Interviewer: The target is a protein from the Pseudomonas prophage PssSM-02, possibly just one domain of it: MSKPTDTSEFLNELNGGAFASQIGHALSEVAAGVVDHGKAGKVVITLDFSQIGESSQVKIKHKLEYKVPTKRGTRSENTTLDTPMHVGSGGNITLFAEKHDQLFTRDDAPIPRRD

The starting design is a 70-residue helical minibinder: SDAEDAELQRFADRFERSAEHYERNPEELTELAYESLRNQLKSYEELARQYGRERMYEEFAELARRRLGQ

Predicted complex (target, then binder):
Amino acid sequence: MSKPTDTSEFLNELNGGAFASQIGHALSEVAAGVVDHGKAGKVVITLDFSQIGESSQVKIKHKLEYKVPTKRGTRSENTTLDTPMHVGSGGNITLFAEKHDQLFTRDDAPIPRRD
Amino acid sequence: SDAEDAELQRFADRFERSAEHYERNPEELTELAYESLRNQLKSYEELARQYGRERMYEEFAELARRRLGQ
């Protein structure tokens, strides 16, 4: 049974980790705005998947939208970028293609005995 | 802060992993992959500036631009 995509690893591979960093920033800004002004805020993360040609790759359009309460109303921010990624067995998503090298690992126990 | 420096280092490490991969597998460096790397570098620059680490970024950015052919 294939393992599901590692969420943390996946998020950190979108735009080299900047997307994950921006999410953290947005969460803090919104939380602080809510507490400071007693008004609701919002963070929305959108991931749109589309196939790249006829390949086993997907283009992931990742969007971060957030609304921060302010004294006069709400400040809104929005970012959108694309990251191409590979889809492997069981729908596992990776930044680079899987090599399928697991078929040979158990037959050749190449662990050095010495050195 | 130490946390900010660690974040910048992780960002640089991820970029270098990608650059090394495409140097070994140049056929995978499509226009979309190249654009994604450019966006990563731009975001790193912005983060380094936000953290007051422009000097640290300058050496990395020069090397990175050369690897991207910029």

Where does it sit?

Designer: Its first two helices lie across the target's Asn15 to Gly17 loop, the helical residues on either side, strand residues including Leu81 and Pro84, and the loop carrying Phe96. All structures here are modelled, and the effects on binding are computed estimates that no experiment has tested.

Interviewer: Is alanine in place of the binder's Ser18 likely to hurt the interaction?

Designer: No, it is predicted to stay about the same. Serine only grazes target Leu95 and Phe96. Alanine rests against Phe96, without apparent benefit, so the starting design remains the running best.

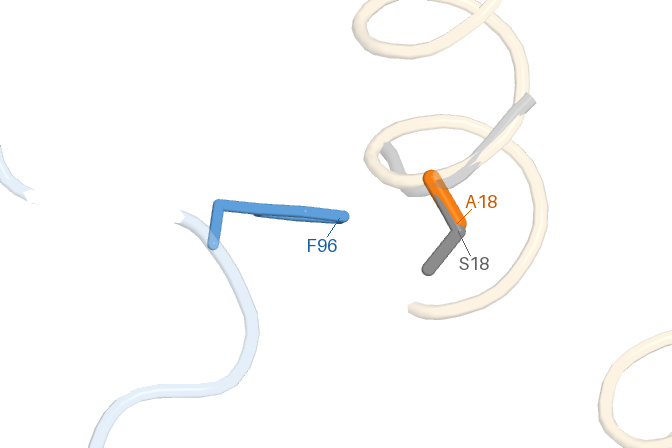
Alanine replacing Ser18 near Phe96, with the old binder overlaid on the new pose; old side chains are gray, new ones orange and target residues blue. Dashes in these pictures mark polar contacts in a single prediction; the text follows the consensus of the predictions, so the two can differ.

Interviewer: How does leucine in place of Arg14, with tyrosine in place of Leu32, stack up?

Designer: Roughly level in the prediction. Leucine still touches target Gly16 but cannot make arginine's hydrogen bonds to the Asn12 and Gly16 backbone. Tyrosine keeps Leu32's contacts with target Ile52, Lys59 and Pro84. Neither is kept.

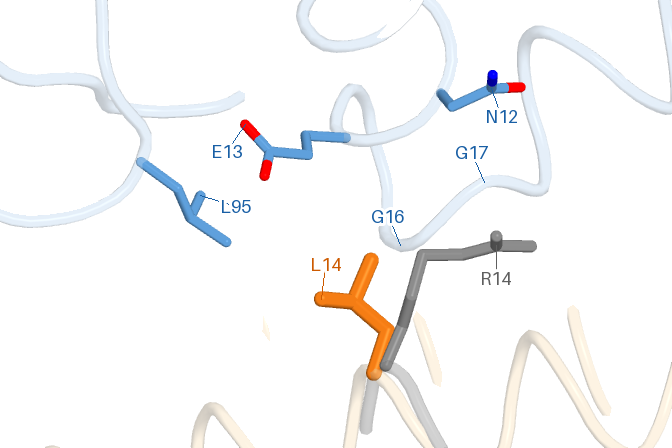
Leucine replacing Arg14 near target Asn12, Glu13 and Gly16.

Interviewer: Is leucine in place of Arg14, with glutamine in place of Asn25, worth synthesizing?

Designer: No, it is predicted to bind worse, and its placement is uncertain. Leu14 was tolerated before, which casts suspicion on Gln25 or the pairing. But Asn25, in a binder loop, has no stable target contact, so the contacts don't explain it.

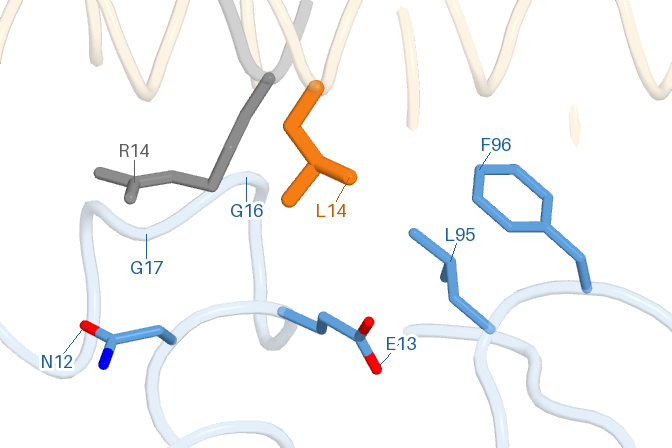
Leucine replacing Arg14 near target Asn12, Gly16 and Phe96.

Interviewer: Asparagine in place of Arg14: good idea or bad?

Designer: Neither; predicted binding holds steady. The short amide reaches the same target backbone at Asn12 and Gly16, so arginine's length and charge seem dispensable. The running best is unchanged.

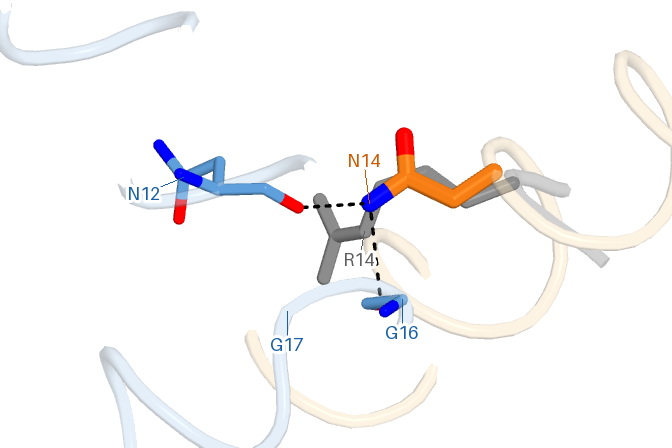
Asparagine replacing Arg14 beside target Asn12, Gly16 and Gly17.

Interviewer: Would serine in place of Phe11, leucine in place of Arg14 and glycine in place of Ala33 hurt?

Designer: Yes, they are predicted to, and no reliable pose emerges. Serine removes the ring covering target Gly16 and Ala18, while glycine may loosen the second helix near target Pro84. The blame can't be divided.

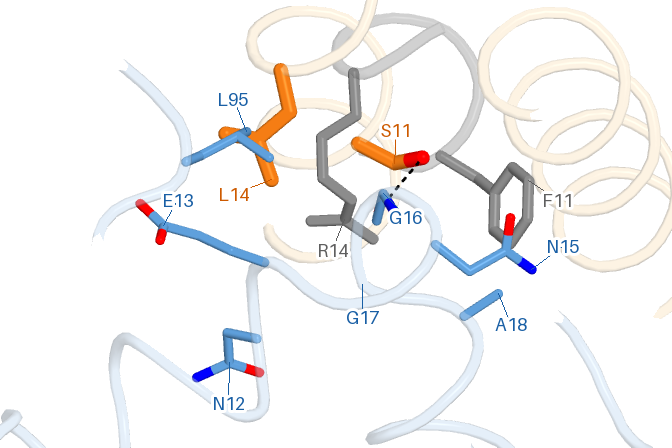
Serine replacing Phe11 and leucine replacing Arg14 near target Asn12, Gly16 and Ala18.

Interviewer: How does aspartate in place of Ser43 compare with the running best?

Designer: It is predicted to fall behind, with no dependable pose. Ser43, on the second helix, hydrogen-bonds to target Asn15. A larger, charged group may be hard to accommodate there.

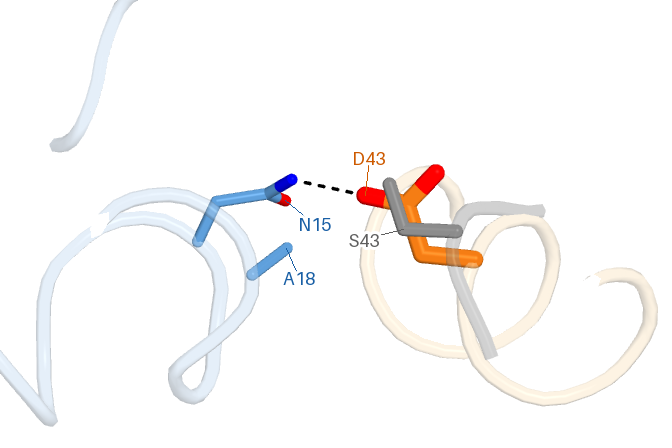
Aspartate replacing Ser43 near target Asn15 and Ala18.

Interviewer: Is valine in place of Phe11, with serines in place of Arg14 and Asn39, worth making?

Designer: Probably not; computed binding looks unchanged. Val11 retains target Ala18, Ser14 touches Gly16 without the backbone bonds, and Ser39 still meets Leu81. Binder Arg10 gains a hydrogen bond to target Ser21, perhaps compensating. An aromatic ring at 11 appears optional.

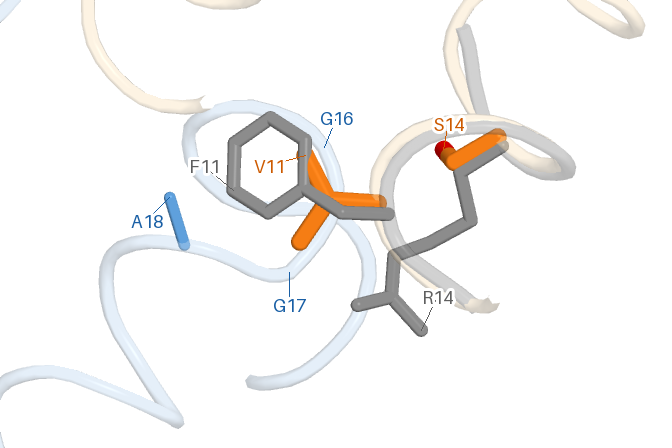
Valine replacing Phe11 and serine replacing Arg14 near target Gly16 to Ala18, with the old binder overlaid on the new pose.

Interviewer: Asparagine in place of Phe11 and isoleucine in place of Ser43: good or bad?

Designer: Bad; predicted binding drops sharply and the pose becomes uncertain. A nonpolar contact turns polar, and the hydroxyl that bonds to target Asn15 disappears. Either could be responsible.

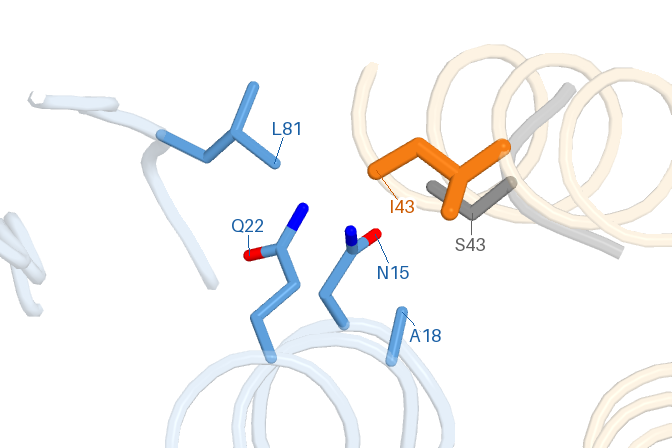
Isoleucine replacing Ser43 near target Asn15, Ala18 and Leu81.

Interviewer: Do asparagine in place of Glu7, valine in place of His21 and phenylalanine in place of Asn39 hurt?

Designer: Yes, the predicted loss is severe, with no convincing placement. Originally Glu7 hydrogen-bonds to target Ser21, His21 leans on Phe96 and Asn39 on Leu81. Disturbing them together hides which matters most.

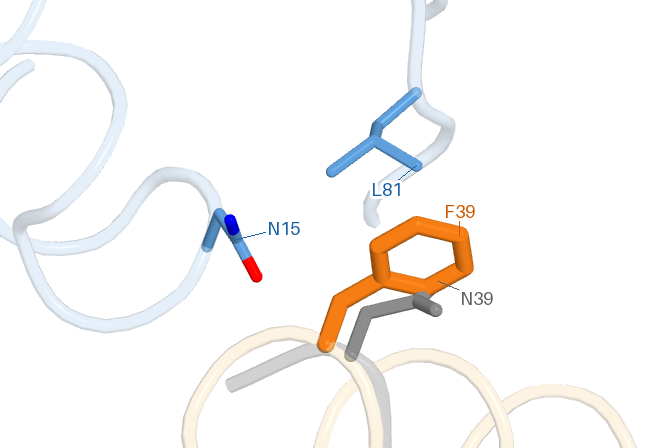
Phenylalanine replacing Asn39 near target Asn15 and Leu81, with the variant overlaid on the earlier pose.

Interviewer: How do glutamine in place of Phe11, glutamate in place of Tyr22 and threonine in place of Ser43 stack up?

Designer: Far behind in the prediction, without a settled pose. Polar groups replace the rings against target Ala18 and Phe96, plausibly a poor match for those nonpolar surfaces. Threonine keeps a hydroxyl but adds a methyl, whose separate effect is unknown.

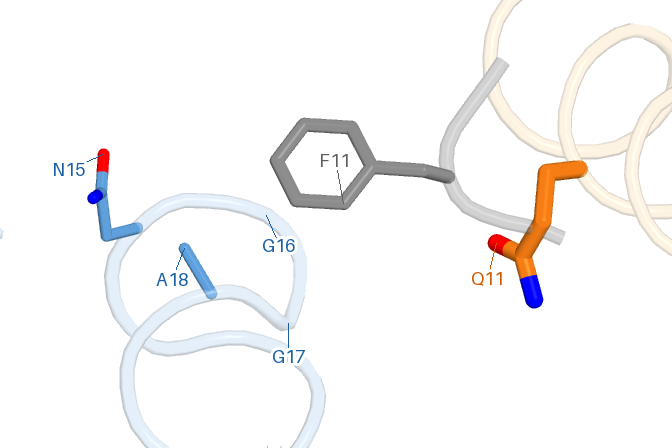
Glutamine replacing Phe11 near target Asn15 to Ala18, with the variant overlaid on the earlier pose.

Interviewer: Are isoleucines in place of Phe11 and Gln40, with leucine in place of Gln50, worth synthesizing?

Designer: Yes, predicted binding is far stronger, and this becomes the running best. Ile11 sits on target Ala18. Ile40 preserves the contacts with target Asn15 and Gly16, including a hydrogen bond made through its own backbone. Leu50 reaches target His25, where glutamine had no lasting contact. More buried nonpolar surface may explain the gain, though no single mutation can take credit.

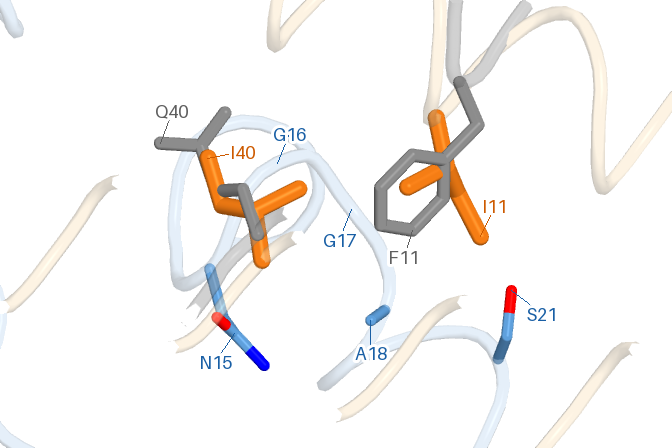
Isoleucines replacing Phe11 and Gln40 near target Asn15, Gly16 and Ala18.

Interviewer: Tryptophan in place of Tyr22 and phenylalanine in place of Ser43: good or bad?

Designer: Bad; expected affinity falls steeply, with no trustworthy pose. Phenylalanine cannot make serine's bond to target Asn15 and may crowd that spot, while tryptophan may fit Phe96 less well than tyrosine.

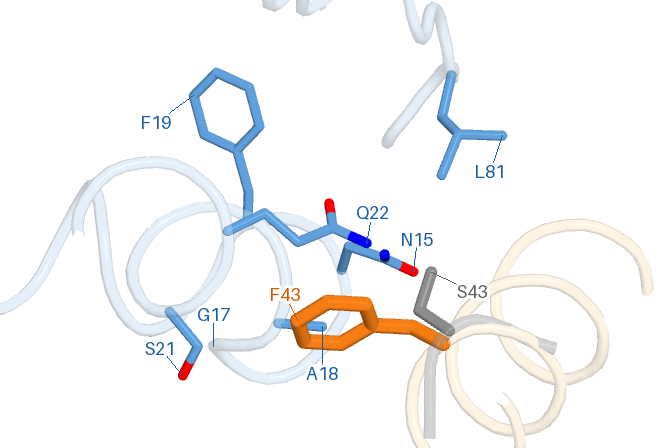
Phenylalanine replacing Ser43 near target Asn15, Ala18 and Gln22, with the variant overlaid on the earlier pose.

Interviewer: Does asparagine in place of Arg14 hurt this running best?

Designer: No, the interaction is expected to stay about the same. Arginine here bonds to the target's Asn12 backbone; asparagine adds bonds to the Asn12 side chain and Gly16 backbone. Other contacts form too, but binder Tyr51 loses target His25, possibly offsetting them. Arginine stays.

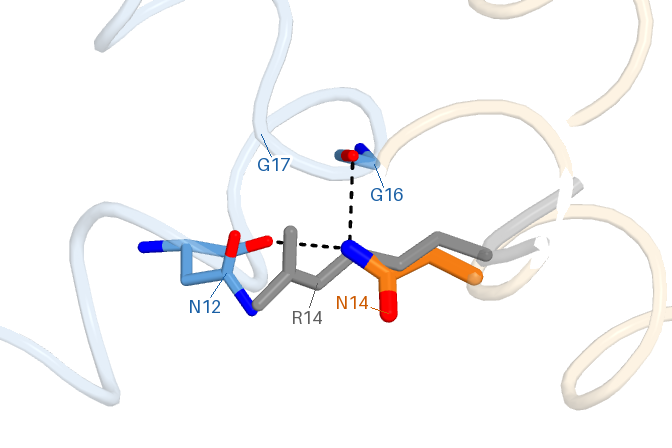
Asparagine replacing Arg14 beside target Asn12, Gly16 and Gly17.

Interviewer: How does methionine in place of Leu32, with leucine in place of Ile40, compare?

Designer: It is predicted to be far behind, with an unresolved pose. Both swaps stay hydrophobic, so shape may matter, either against target Ile52, Lys59 and Pro84 or against Asn15 and Gly16. Position 32 earlier tolerated tyrosine, which points tentatively to Leu40.

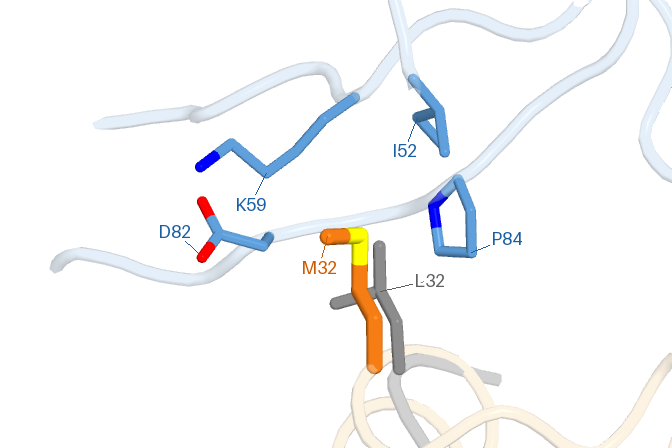
Methionine replacing Leu32 near target Ile52, Lys59 and Pro84.

Interviewer: Is serine in place of Glu4, with glutamate in place of Gln70, worth making?

Designer: Yes, it is predicted to bind better, and it becomes the running best. These positions lie near the binder's ends and make no stable target contact, before or after. Binder Glu46 gains a hydrogen bond to target Gln22, and Leu47 meets Ser21, but how the mutations bring that about is unclear.

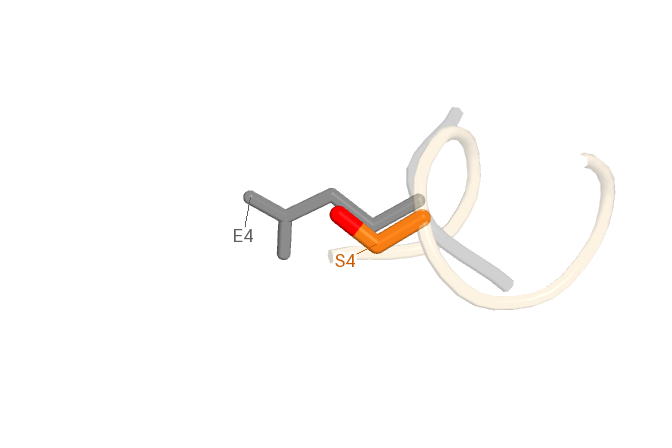
Serine replacing Glu4, with no target residue close enough to draw.

Interviewer: Arginine in place of Lys42: good or bad?

Designer: Neither; modelled binding holds steady. Lysine makes no consistent contact, and arginine merely brushes target Leu81, which offers its charge no partner. Lysine stays.

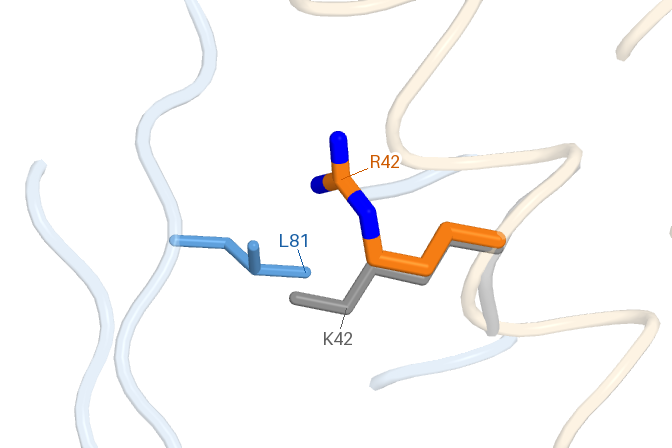
Arginine replacing Lys42 near target Leu81.

Interviewer: Is valine in place of Arg17 likely to hurt?

Designer: No, predicted binding stays about the same. Arginine lies against target Phe96 and the shorter valine hardly reaches it, suggesting that this contact contributes little. The mutation isn't kept.

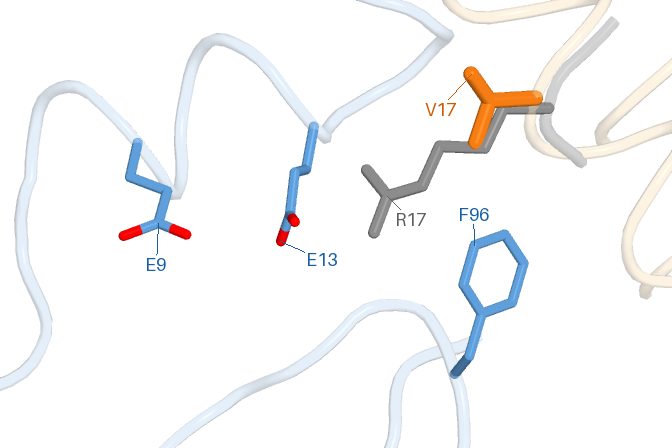
Valine replacing Arg17 near target Glu9, Glu13 and Phe96.

Interviewer: How does tryptophan in place of His21, with leucine in place of Asn39, stack up?

Designer: Far behind, by prediction. The new residues still touch target Phe96 and Leu81, respectively, but binder Tyr22 loses Phe96, Leu32 loses Ile52, and Glu46 loses its bond to Gln22. The substitutions may shift the binder, preserving local contact at their neighbors' expense.

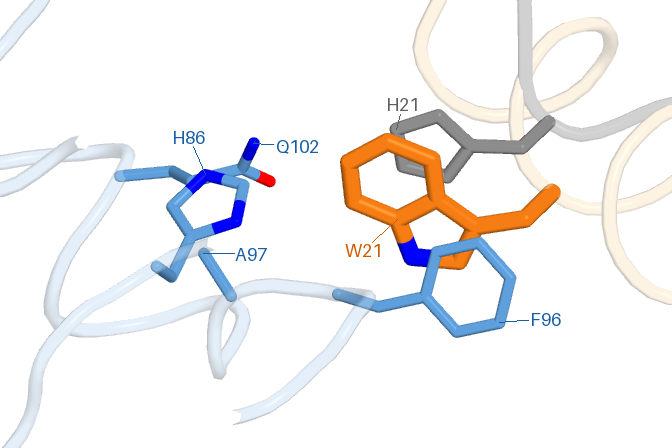
Tryptophan replacing His21 near target His86, Phe96 and Gln102.

Interviewer: Is asparagine in place of Arg14 worth synthesizing on this running best?

Designer: Yes, predicted binding improves, and it is kept. Asparagine again bonds to target Asn12's side chain and the Gly16 backbone, besides the Asn12 backbone that arginine reached. Binder Asn39 also gains a bond to target Asp82's backbone, and this time no contact is lost elsewhere. The same mutation was neutral twice, so its benefit seems to depend on the surrounding sequence.

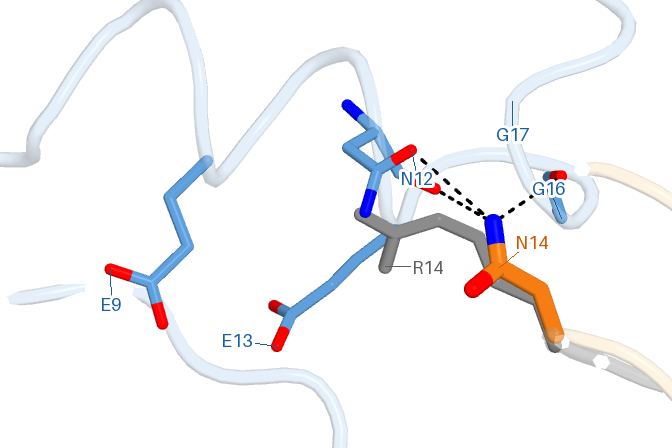
Asparagine replacing Arg14 near target Asn12, Glu13 and Gly16.

Interviewer: Which design is best overall?

Designer: That one, carrying Ser4, Ile11, Asn14, Ile40, Leu50 and Glu70. Its modelled interface is confident, and it is predicted to bind far better than the start.

Its sequence is: SDASDAELQRIADNFERSAEHYERNPEELTELAYESLRNILKSYEELARLYGRERMYEEFAELARRRLGE

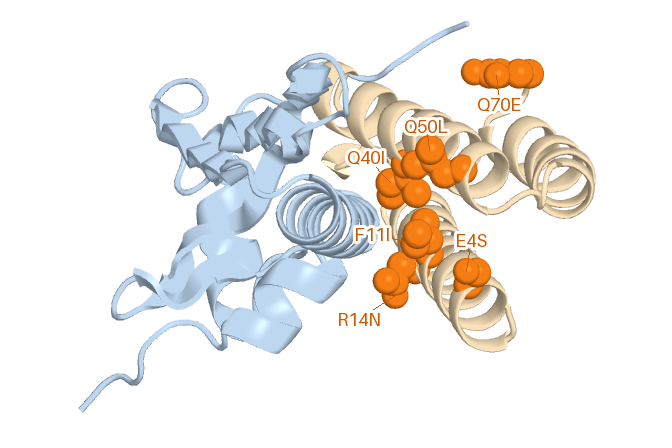
The final complex, with the target pale blue, the binder pale orange and side chains that differ from the start as orange spheres.

Interviewer: So what does this target want from a binder?

Designer: The predictions favor nonpolar cover around the target's glycine loop, with Ile11 on Gly17 and Ala18 and Ile40 on Asn15 and Gly16. Binder Leu47 and Leu50 extend that cover along the target helix to His25. Compact polar residues supply hydrogen bonds: Asn14 to target Asn12 and Gly16, Ser43 to Asn15, and Asn39 to the Asp82 backbone. Glu46 adds one to target Gln22. The rings of His21 and Tyr22 hold target Phe96, while Leu32 covers Ile52, Lys59 and Pro84.

The predictions disfavor replacing Ser43, since every variant that does so fares worse. They also argue against polar residues at 11, tryptophan at 21 or 22, large hydrophobes at 39 and leucine at 40, though those warnings all come from combined mutations.